The target was a bacterial Hfq-related domain-containing protein: MTEFDTGLPSVRQVQTFIKDQQKIIIQLTTAETITGQVLWQDPQCLCVVDESNQSLLIWRQALIYIKPAP

The starting antibody Fv, numbered sequentially along its heavy (H:) and light (L:) chains, was: VH: QVQLQQSGPRLVRPSQTLSLTCAISGDSINSYNTAWNWIRQSPSRGLEWLGYTYDPYEDDNDYAVSVKSRITVNPDTSRNQFTLQLNSVTPEDTALYYCARNGPEIPLEYWGQGTLVTVSS VL: QSALTQPASVSGSPGQSITISCTGTSSDIGNSNFVSWYQQHPDKAPKVLLYYNNLRPSGVSSRFSGSKSGNTASLTISGLQAEDQADYHCSSNLKIGVLVFGGGTKLTVL

Predicted structure:
Amino acid sequence: MTEFDTGLPSVRQVQTFIKDQQKIIIQLTTAETITGQVLWQDPQCLCVVDESNQSLLIWRQALIYIKPAP
Amino acid sequence: QVQLQQSGPRLVRPSQTLSLTCAISGDSINSYNTAWNWIRQSPSRGLEWLGYTYDPYEDDNDYAVSVKSRITVNPDTSRNQFTLQLNSVTPEDTALYYCARNGPEIPLEYWGQGTLVTVSS
Amino acid sequence: QSALTQPASVSGSPGQSITISCTGTSSDIGNSNFVSWYQQHPDKAPKVLLYYNNLRPSGVSSRFSGSKSGNTASLTISGLQAEDQADYHCSSNLKIGVLVFGGGTKLTVL
Repeated sequence: MTEFDTGLPSVRQVQTFIKDQQKIIIQLTTAETITGQVLWQDPQCLCVVDESNQSLLIWRQALIYIKPAP
Repeated sequence: QVQLQQSGPRLVRPSQTLSLTCAISGDSINSYNTAWNWIRQSPSRGLEWLGYTYDPYEDDNDYAVSVKSRITVNPDTSRNQFTLQLNSVTPEDTALYYCARNGPEIPLEYWGQGTLVTVSS
Repeated sequence: QSALTQPASVSGSPGQSITISCTGTSSDIGNSNFVSWYQQHPDKAPKVLLYYNNLRPSGVSSRFSGSKSGNTASLTISGLQAEDQADYHCSSNLKIGVLVFGGGTKLTVL
């Protein structure tokens, strides 16, 4: 089973955020905004640590966009 | 249960290549979100990260500046192991060498047992 | 020579709290969330105590805690016990694949 295509540009961009320890802003479908860093990703989820040092497991279906934080 | 088993020579002559192997059980070298590291320890320099191999589907190894010209870390997916090659060794490369695995969240969560390598004539 | 500065040794009595410092630059400590701490007993490989500044792996006692102020990260061990006698190492990821360690601190429990 090879559901996760690590060659996709979106997956690679998130992987770049992980490698660069890039602070990012995530817009969720709930209108909630999360600022933090992605620790890892898998086919279903991103693991993000927010500014309160709280680890969050975010399902990809809940994402609208990810952008670098200023 | 992830376990890392090291093997390789304990004595290497100056100018030769130091080669060590780290065999992985309880996990796959191809696991997402992992990095497979080599780290050494000496009284004079303490712990020193040498380099890693990343997911073999990403062409993305990296090495410490101090050894970058002499080091290669290679995955071997068929044997579920990875190797360290350090070329042109000198007595200053004498150290206790460890392999270690970053997990998805926890860095350097699993370590091998260590291999003391002496570089001398 | 290490990129991160730790005291060479610290000591404490059972039951006391002690703190071990780890000082670097803004890029390796001040602005980094990837500070980790490792405990190493004699003749053993290091064991991770804390990662991401203050998160604890399962099975690590809540007596171990981390904090950061400016360019200094700190490991605090409360309720000091004899088995806490060990070497302690801090580390940080500076950027993609660049991991540095402090020089290590020997903790003696008197």

All complexes described here were modeled, so both structures and binding outcomes are predictions rather than measurements.

H:Asn30Gly + H:Tyr57Asp left predicted affinity about the same. Position H:30 had no stable target contact with either residue, and the aspartate gave up only the tyrosine's glancing contact with target Thr6 and Arg12. Elsewhere, H:Glu58 lost its salt bridge to target Lys19, while hydrogen bonds to target Gln15 and Trp40 appeared. The starting design was kept.

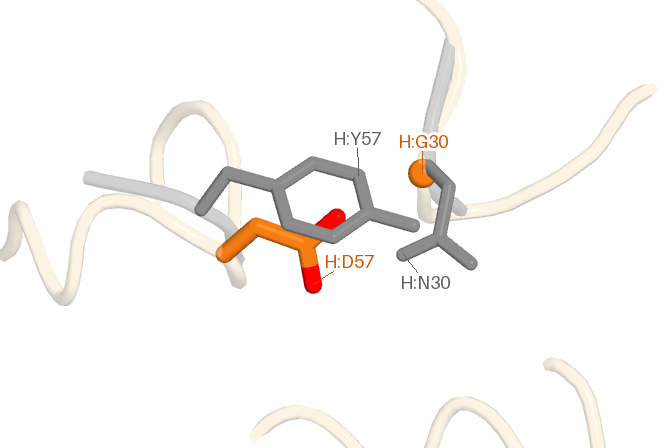
H:Asn30Gly + H:Tyr57Asp, with the old binder overlaid on the new pose, old side chains gray and new ones orange; target residues, blue in other close-ups, are too distant to appear. Throughout, dashed lines are the polar contacts of just the one model drawn; a bond that most other predictions lack is treated as absent in the text.

L:Ile96Arg, in CDR-L3, was predicted to boost binding greatly. The isoleucine had rested against target Lys19 and Asp20, with a backbone-to-backbone hydrogen bond to Lys19. Arginine preserved the Lys19 contacts and formed a salt bridge with Asp20, suggesting that a long, positively charged side chain suited this polar patch better. The variant became the best design so far.

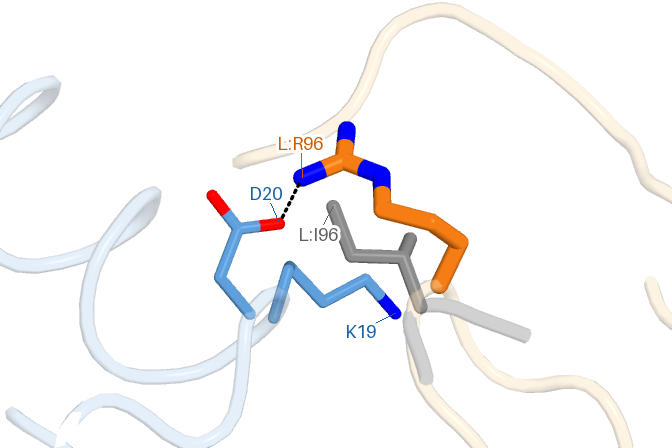
L:Ile96Arg beside target Lys19 and Asp20.

With L:Asn93Trp, predicted affinity decreased sharply. The residue's backbone still hydrogen-bonded to target Gln21, but neighboring L:Leu94 lost its own bond there, and L:Phe34 no longer lay against target Gln37. The bulky indole may have disturbed the fit of the surrounding loops.

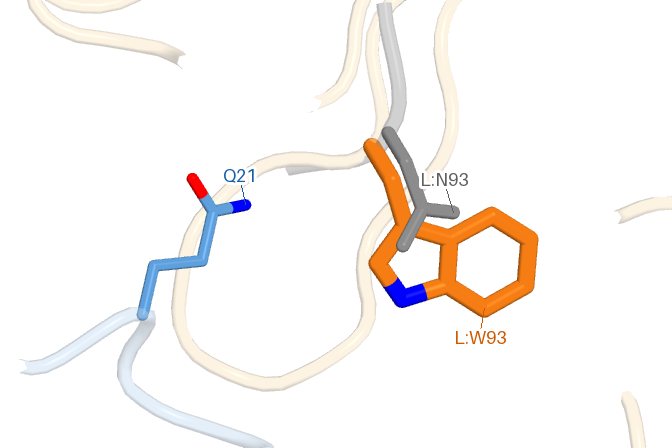
L:Asn93Trp with target Gln21.

H:Tyr57Asp + L:Ser32Asn + L:Asn53Val outperformed the best design so far in silico. In that design's model, H:Tyr57 had engaged a broad target patch including Phe4, Gln15 and Gln41, whereas aspartate made no stable contact. L:Asn32 only grazed target Gln21, and position L:53 remained unengaged. Elsewhere, H:Glu105 settled against target Trp40, and L:Asn54 and the L:Tyr52 backbone gained hydrogen bonds to target Asn53. These exchanges did not clearly explain the gain or single out an edit. All three were carried forward.

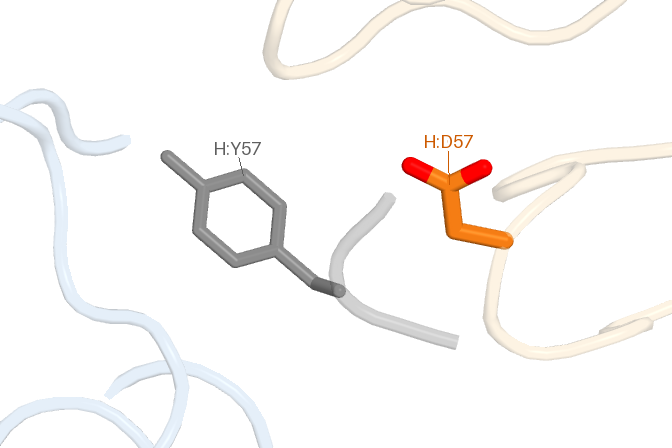
H:Tyr57Asp, with the old binder overlaid on the new pose and no target residue near enough to draw.

H:Ser31Thr was computed to be neutral and was not kept. Neither side chain held a contact with the target, so the extra methyl group probably had little to act on.

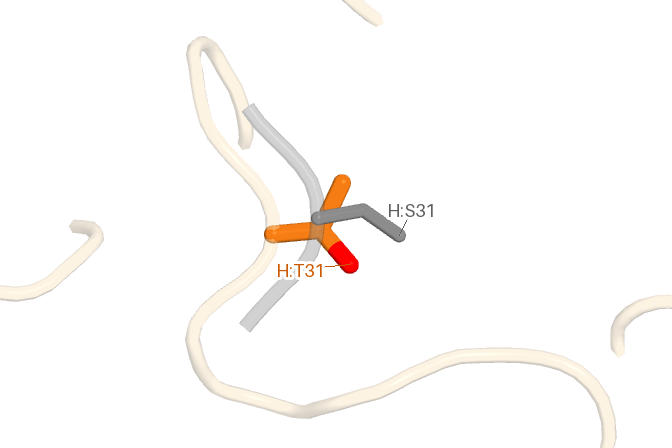
H:Ser31Thr, with no target residue in drawing range.

Predicted affinity held steady with H:Pro104Phe. Both residues packed against target Trp40 from CDR-H3, and the larger aromatic ring found no additional partner. Proline stayed.

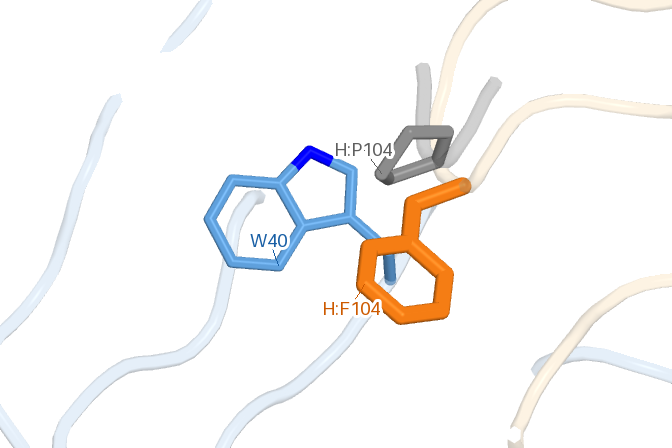
H:Pro104Phe beside target Trp40.

H:Glu105Ile + L:Phe34Gln was computed to be highly unfavorable. The glutamate had lain against target Leu39 and Trp40 and hydrogen-bonded to Ser55, while the phenylalanine had covered target Gln21, Gln37 and Leu39. The variant could not be placed reliably on the target, leaving its contacts uncertain and the two edits' effects unresolved.

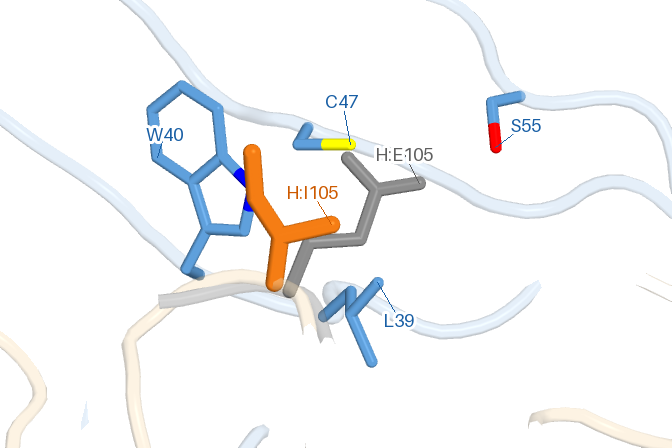
H:Glu105Ile with target Leu39, Trp40, Cys47 and Ser55.

L:Phe34Ile + L:Asn54Tyr underperformed by a wide margin in silico. It removed the same aromatic ring, along with an asparagine that had hydrogen-bonded to target Asn53. Again no dependable binding geometry emerged, and either edit could have contributed.

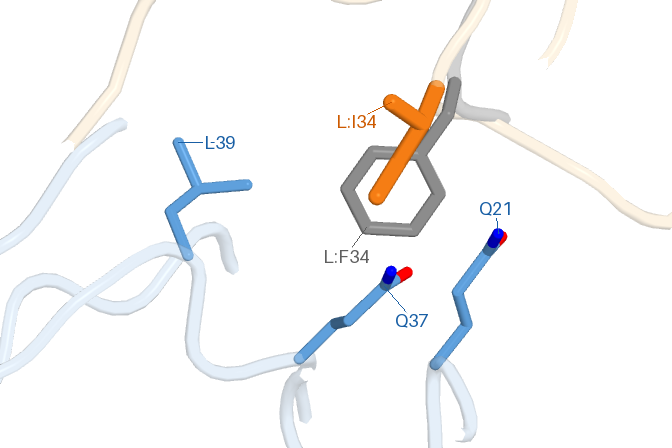
L:Phe34Ile with target Gln21, Gln37 and Leu39.

L:Phe34Ser, on its own, was predicted to diminish binding. Serine hydrogen-bonded to target Gln21 but surrendered the ring's packing across Gln21, Gln37 and Leu39. A small polar group apparently could not replace that broad surface.

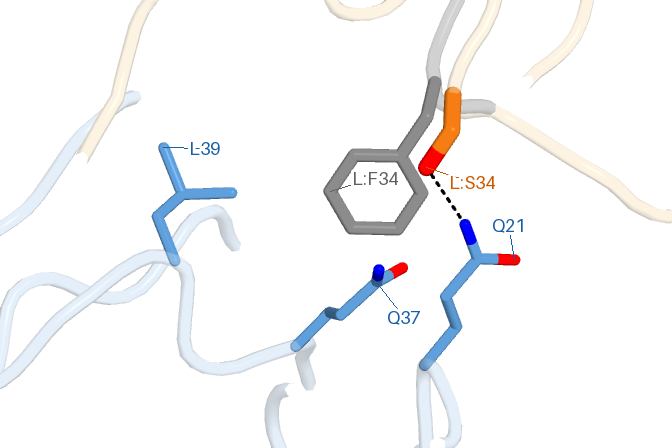
L:Phe34Ser with target Gln21, Gln37 and Leu39.

For L:Leu55Arg + L:Leu99Pro, predicted affinity decreased. Where L:Leu55 had only brushed the target, arginine packed against Val49 and hydrogen-bonded to Ser55 and the Asn53 backbone. However, L:Tyr52 lost its packing on target Gln37 and its backbone bond to target Asn53. Position L:99 had no stable contact before or after, but proline might have strained CDR-L3. The arginine's own effect could not be separated.

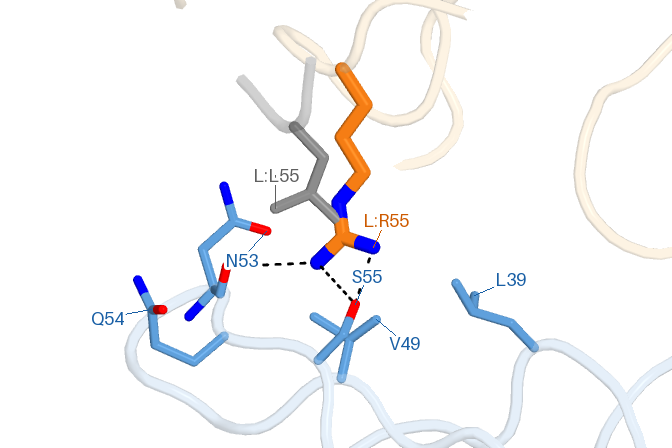
L:Leu55Arg among target Leu39, Val49, Asn53, Gln54 and Ser55.

L:Asn93Ser made no appreciable difference to predicted binding. Serine retained the backbone hydrogen bond to target Gln21 and added one from its hydroxyl, while L:Lys95 drew away from target Asp20 and Gln21. Gains and losses may have canceled, and asparagine was retained.

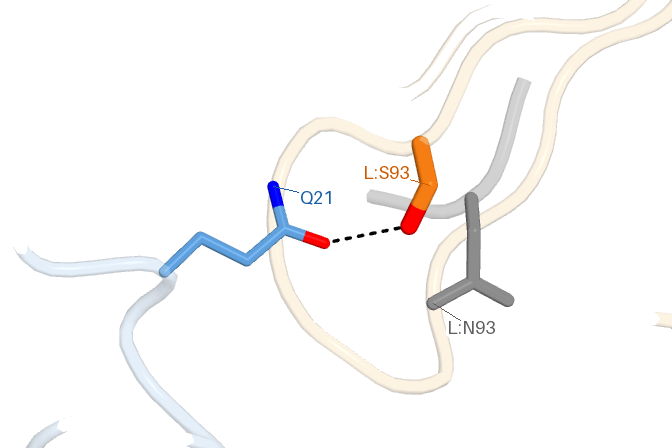
L:Asn93Ser beside target Gln21.

L:Phe34Leu was computed to be strongly unfavorable. Leucine still touched target Gln21 but no longer reached Gln37 or Leu39. Hydrophobicity alone thus seemed insufficient without the reach and flat face of the ring, although the contacts did not clearly explain why leucine cost more than serine.

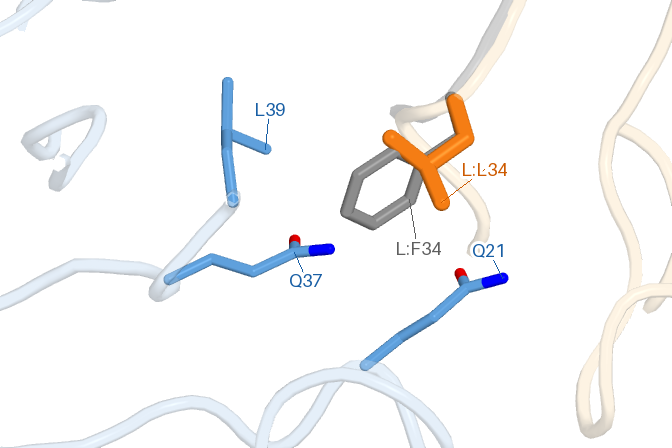
L:Phe34Leu with target Gln21, Gln37 and Leu39.

H:Glu105Arg + L:Phe34Thr + L:Arg96Thr was predicted to diminish binding severely. Together the edits reversed a charge beside target Leu39 and Trp40, removed the phenyl ring and shortened the residue bonded to the target Lys19 backbone. The modeled complex was too uncertain to read. Loss of the ring was a plausible contributor, given the single edits at L:34.

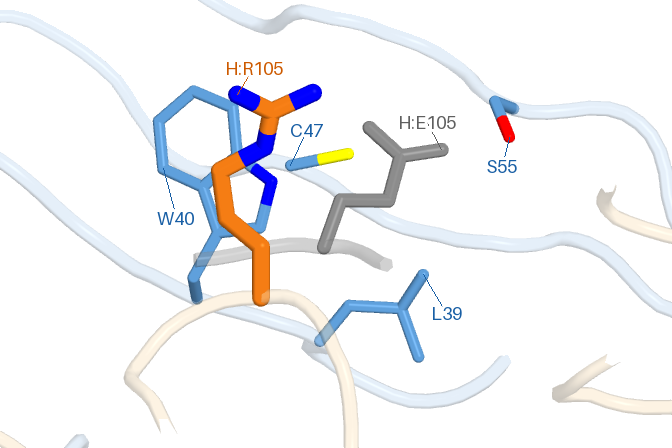
H:Glu105Arg with target Leu39, Trp40, Cys47 and Ser55.

With H:Glu105Ser + L:Gly97Tyr, predicted affinity increased. Serine exchanged the glutamate's packing and its bond to target Ser55 for a hydrogen bond to target Trp40, whose indole NH suits a small polar partner. Like the glycine before it, L:Tyr97 had no stable target contact. Elsewhere, H:Asp57 formed a salt bridge with target Lys19, L:Leu55 met target Val49, and the L:Asn93 side chain bonded to target Gln21. Either edit might have prompted this adjustment, and both entered the best design so far.

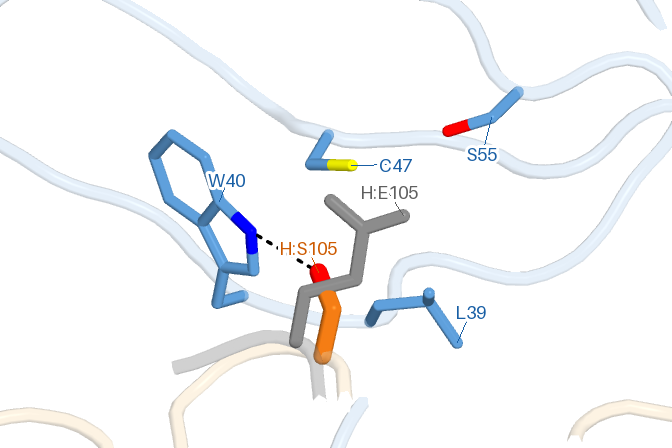
H:Glu105Ser with target Leu39, Trp40, Cys47 and Ser55.

H:Tyr54His + H:Pro104Leu + L:Tyr51Trp performed on a par with that design in silico. Leucine kept proline's contact with target Trp40, and the framework tryptophan packed against target Leu39, which tyrosine had scarcely reached. Histidine, however, lost the packing on target Lys19, and the H:Asp57 salt bridge disappeared. These changes may have offset one another, and none was adopted.

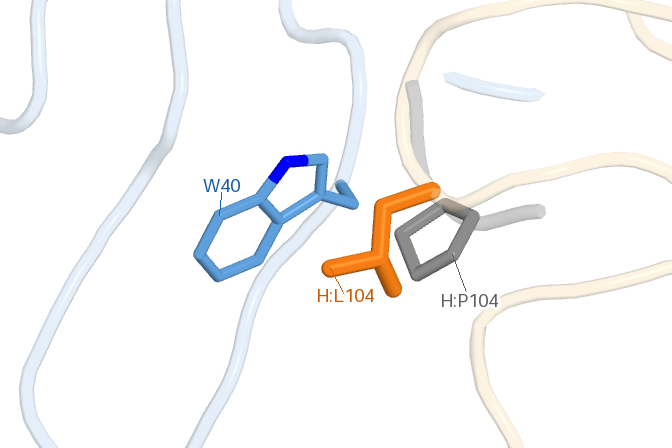
H:Pro104Leu beside target Trp40.

H:Ser105Asp + L:Tyr52Ile + L:Arg96Tyr brought a large decrease in predicted affinity. Aspartate maintained the hydrogen bond to target Trp40. Isoleucine still met target Leu39 and Val49, but lost the tyrosine's hydrogen bond to Gln37 and its packing on Gln37 and Asn53. L:Tyr96 held on to target Ile18 and Lys19 and bonded to Gln15, while giving up the arginine's bonds to Gln21 and the Leu39 backbone. The light-chain edits seemed the likelier causes, though neither was tested alone.

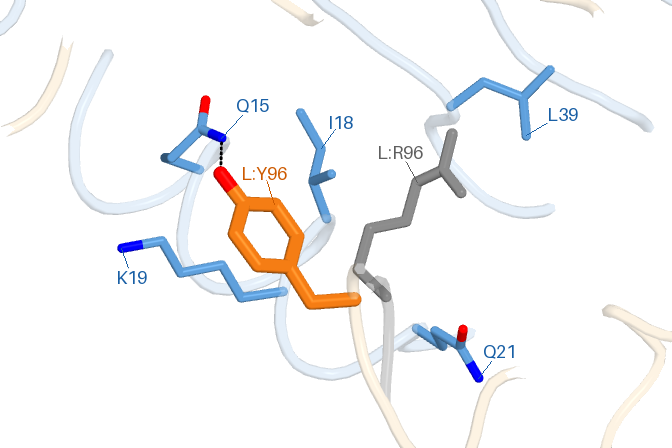
L:Arg96Tyr among target Gln15, Ile18, Lys19, Gln21 and Leu39.

H:Tyr54Phe + L:Phe34Leu + L:Leu55Gly greatly underperformed in silico. L:Leu34 again fell short of target Gln37 and Leu39, and glycine removed the contact with target Val49. H:Phe54 lacked the tyrosine's packing on target Lys19, and the H:Asp57 salt bridge was lost. Because L:Phe34Leu had been very costly alone, it could have accounted for much of the decline.

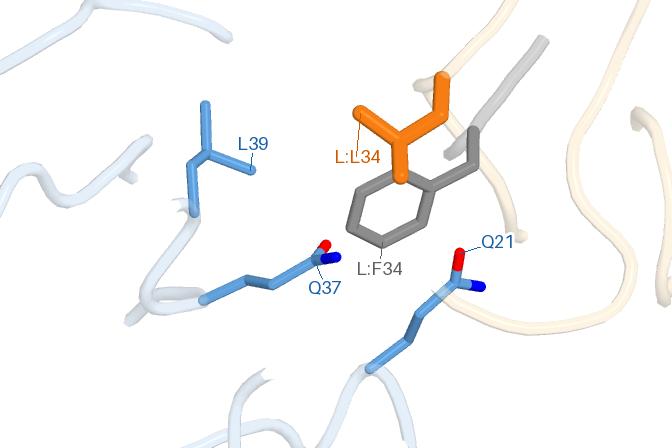
L:Phe34Leu beside target Gln21, Gln37 and Leu39.

The best design overall carried H:Tyr57Asp + H:Glu105Ser + L:Ser32Asn + L:Asn53Val + L:Ile96Arg + L:Gly97Tyr. Its interface was modeled with confidence, and its predicted binding far exceeded that of the start. Its sequence was: VH: QVQLQQSGPRLVRPSQTLSLTCAISGDSINSYNTAWNWIRQSPSRGLEWLGYTYDPDEDDNDYAVSVKSRITVNPDTSRNQFTLQLNSVTPEDTALYYCARNGPSIPLEYWGQGTLVTVSS VL: QSALTQPASVSGSPGQSITISCTGTSSDIGNNNFVSWYQQHPDKAPKVLLYYVNLRPSGVSSRFSGSKSGNTASLTISGLQAEDQADYHCSSNLKRYVLVFGGGTKLTVL

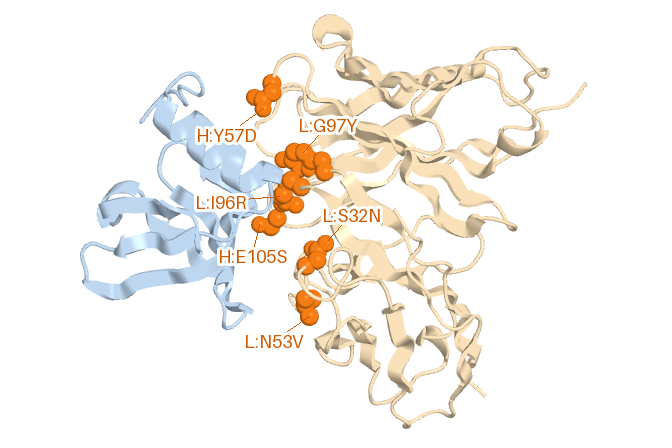
The whole final complex, with the target pale blue, the binder pale orange and side chains that differ from the start as orange spheres.

Against this target, the predictions favored aromatic coverage of the strand residues Gln37 and Leu39. Phenylalanine at L:34 had the firmest support, since every variant that replaced it fared worse. Tyrosine at L:52 extended that coverage to target Val49 and Asn53 and hydrogen-bonded to Gln37, although its contribution was never isolated. At L:96, arginine was strongly preferred to isoleucine. Its salt bridge with target Asp20 did not persist, and in the final model it lay along target Ile18 and Lys19 and bonded to the Leu39 backbone, so length and hydrogen-bonding capacity may have mattered as much as charge.

On the heavy chain, the favored design surrounded target Lys19 with the H:Tyr54 ring and the acidic H:Asp57 and H:Asp60, and laid H:Tyr32 against target Phe4 and Thr6. It met target Trp40 with packing from H:Asn33 and H:Pro104 and a hydrogen bond from the small H:Ser105. Position H:104 tolerated other nonpolar residues, and L:93, facing target Gln21, accepted either compact polar residue tried. The predictions argued against tryptophan's bulk at L:93, against trading the L:34 ring for an aliphatic or polar side chain, and against judging an edit by its new contacts without checking what its neighbors lost.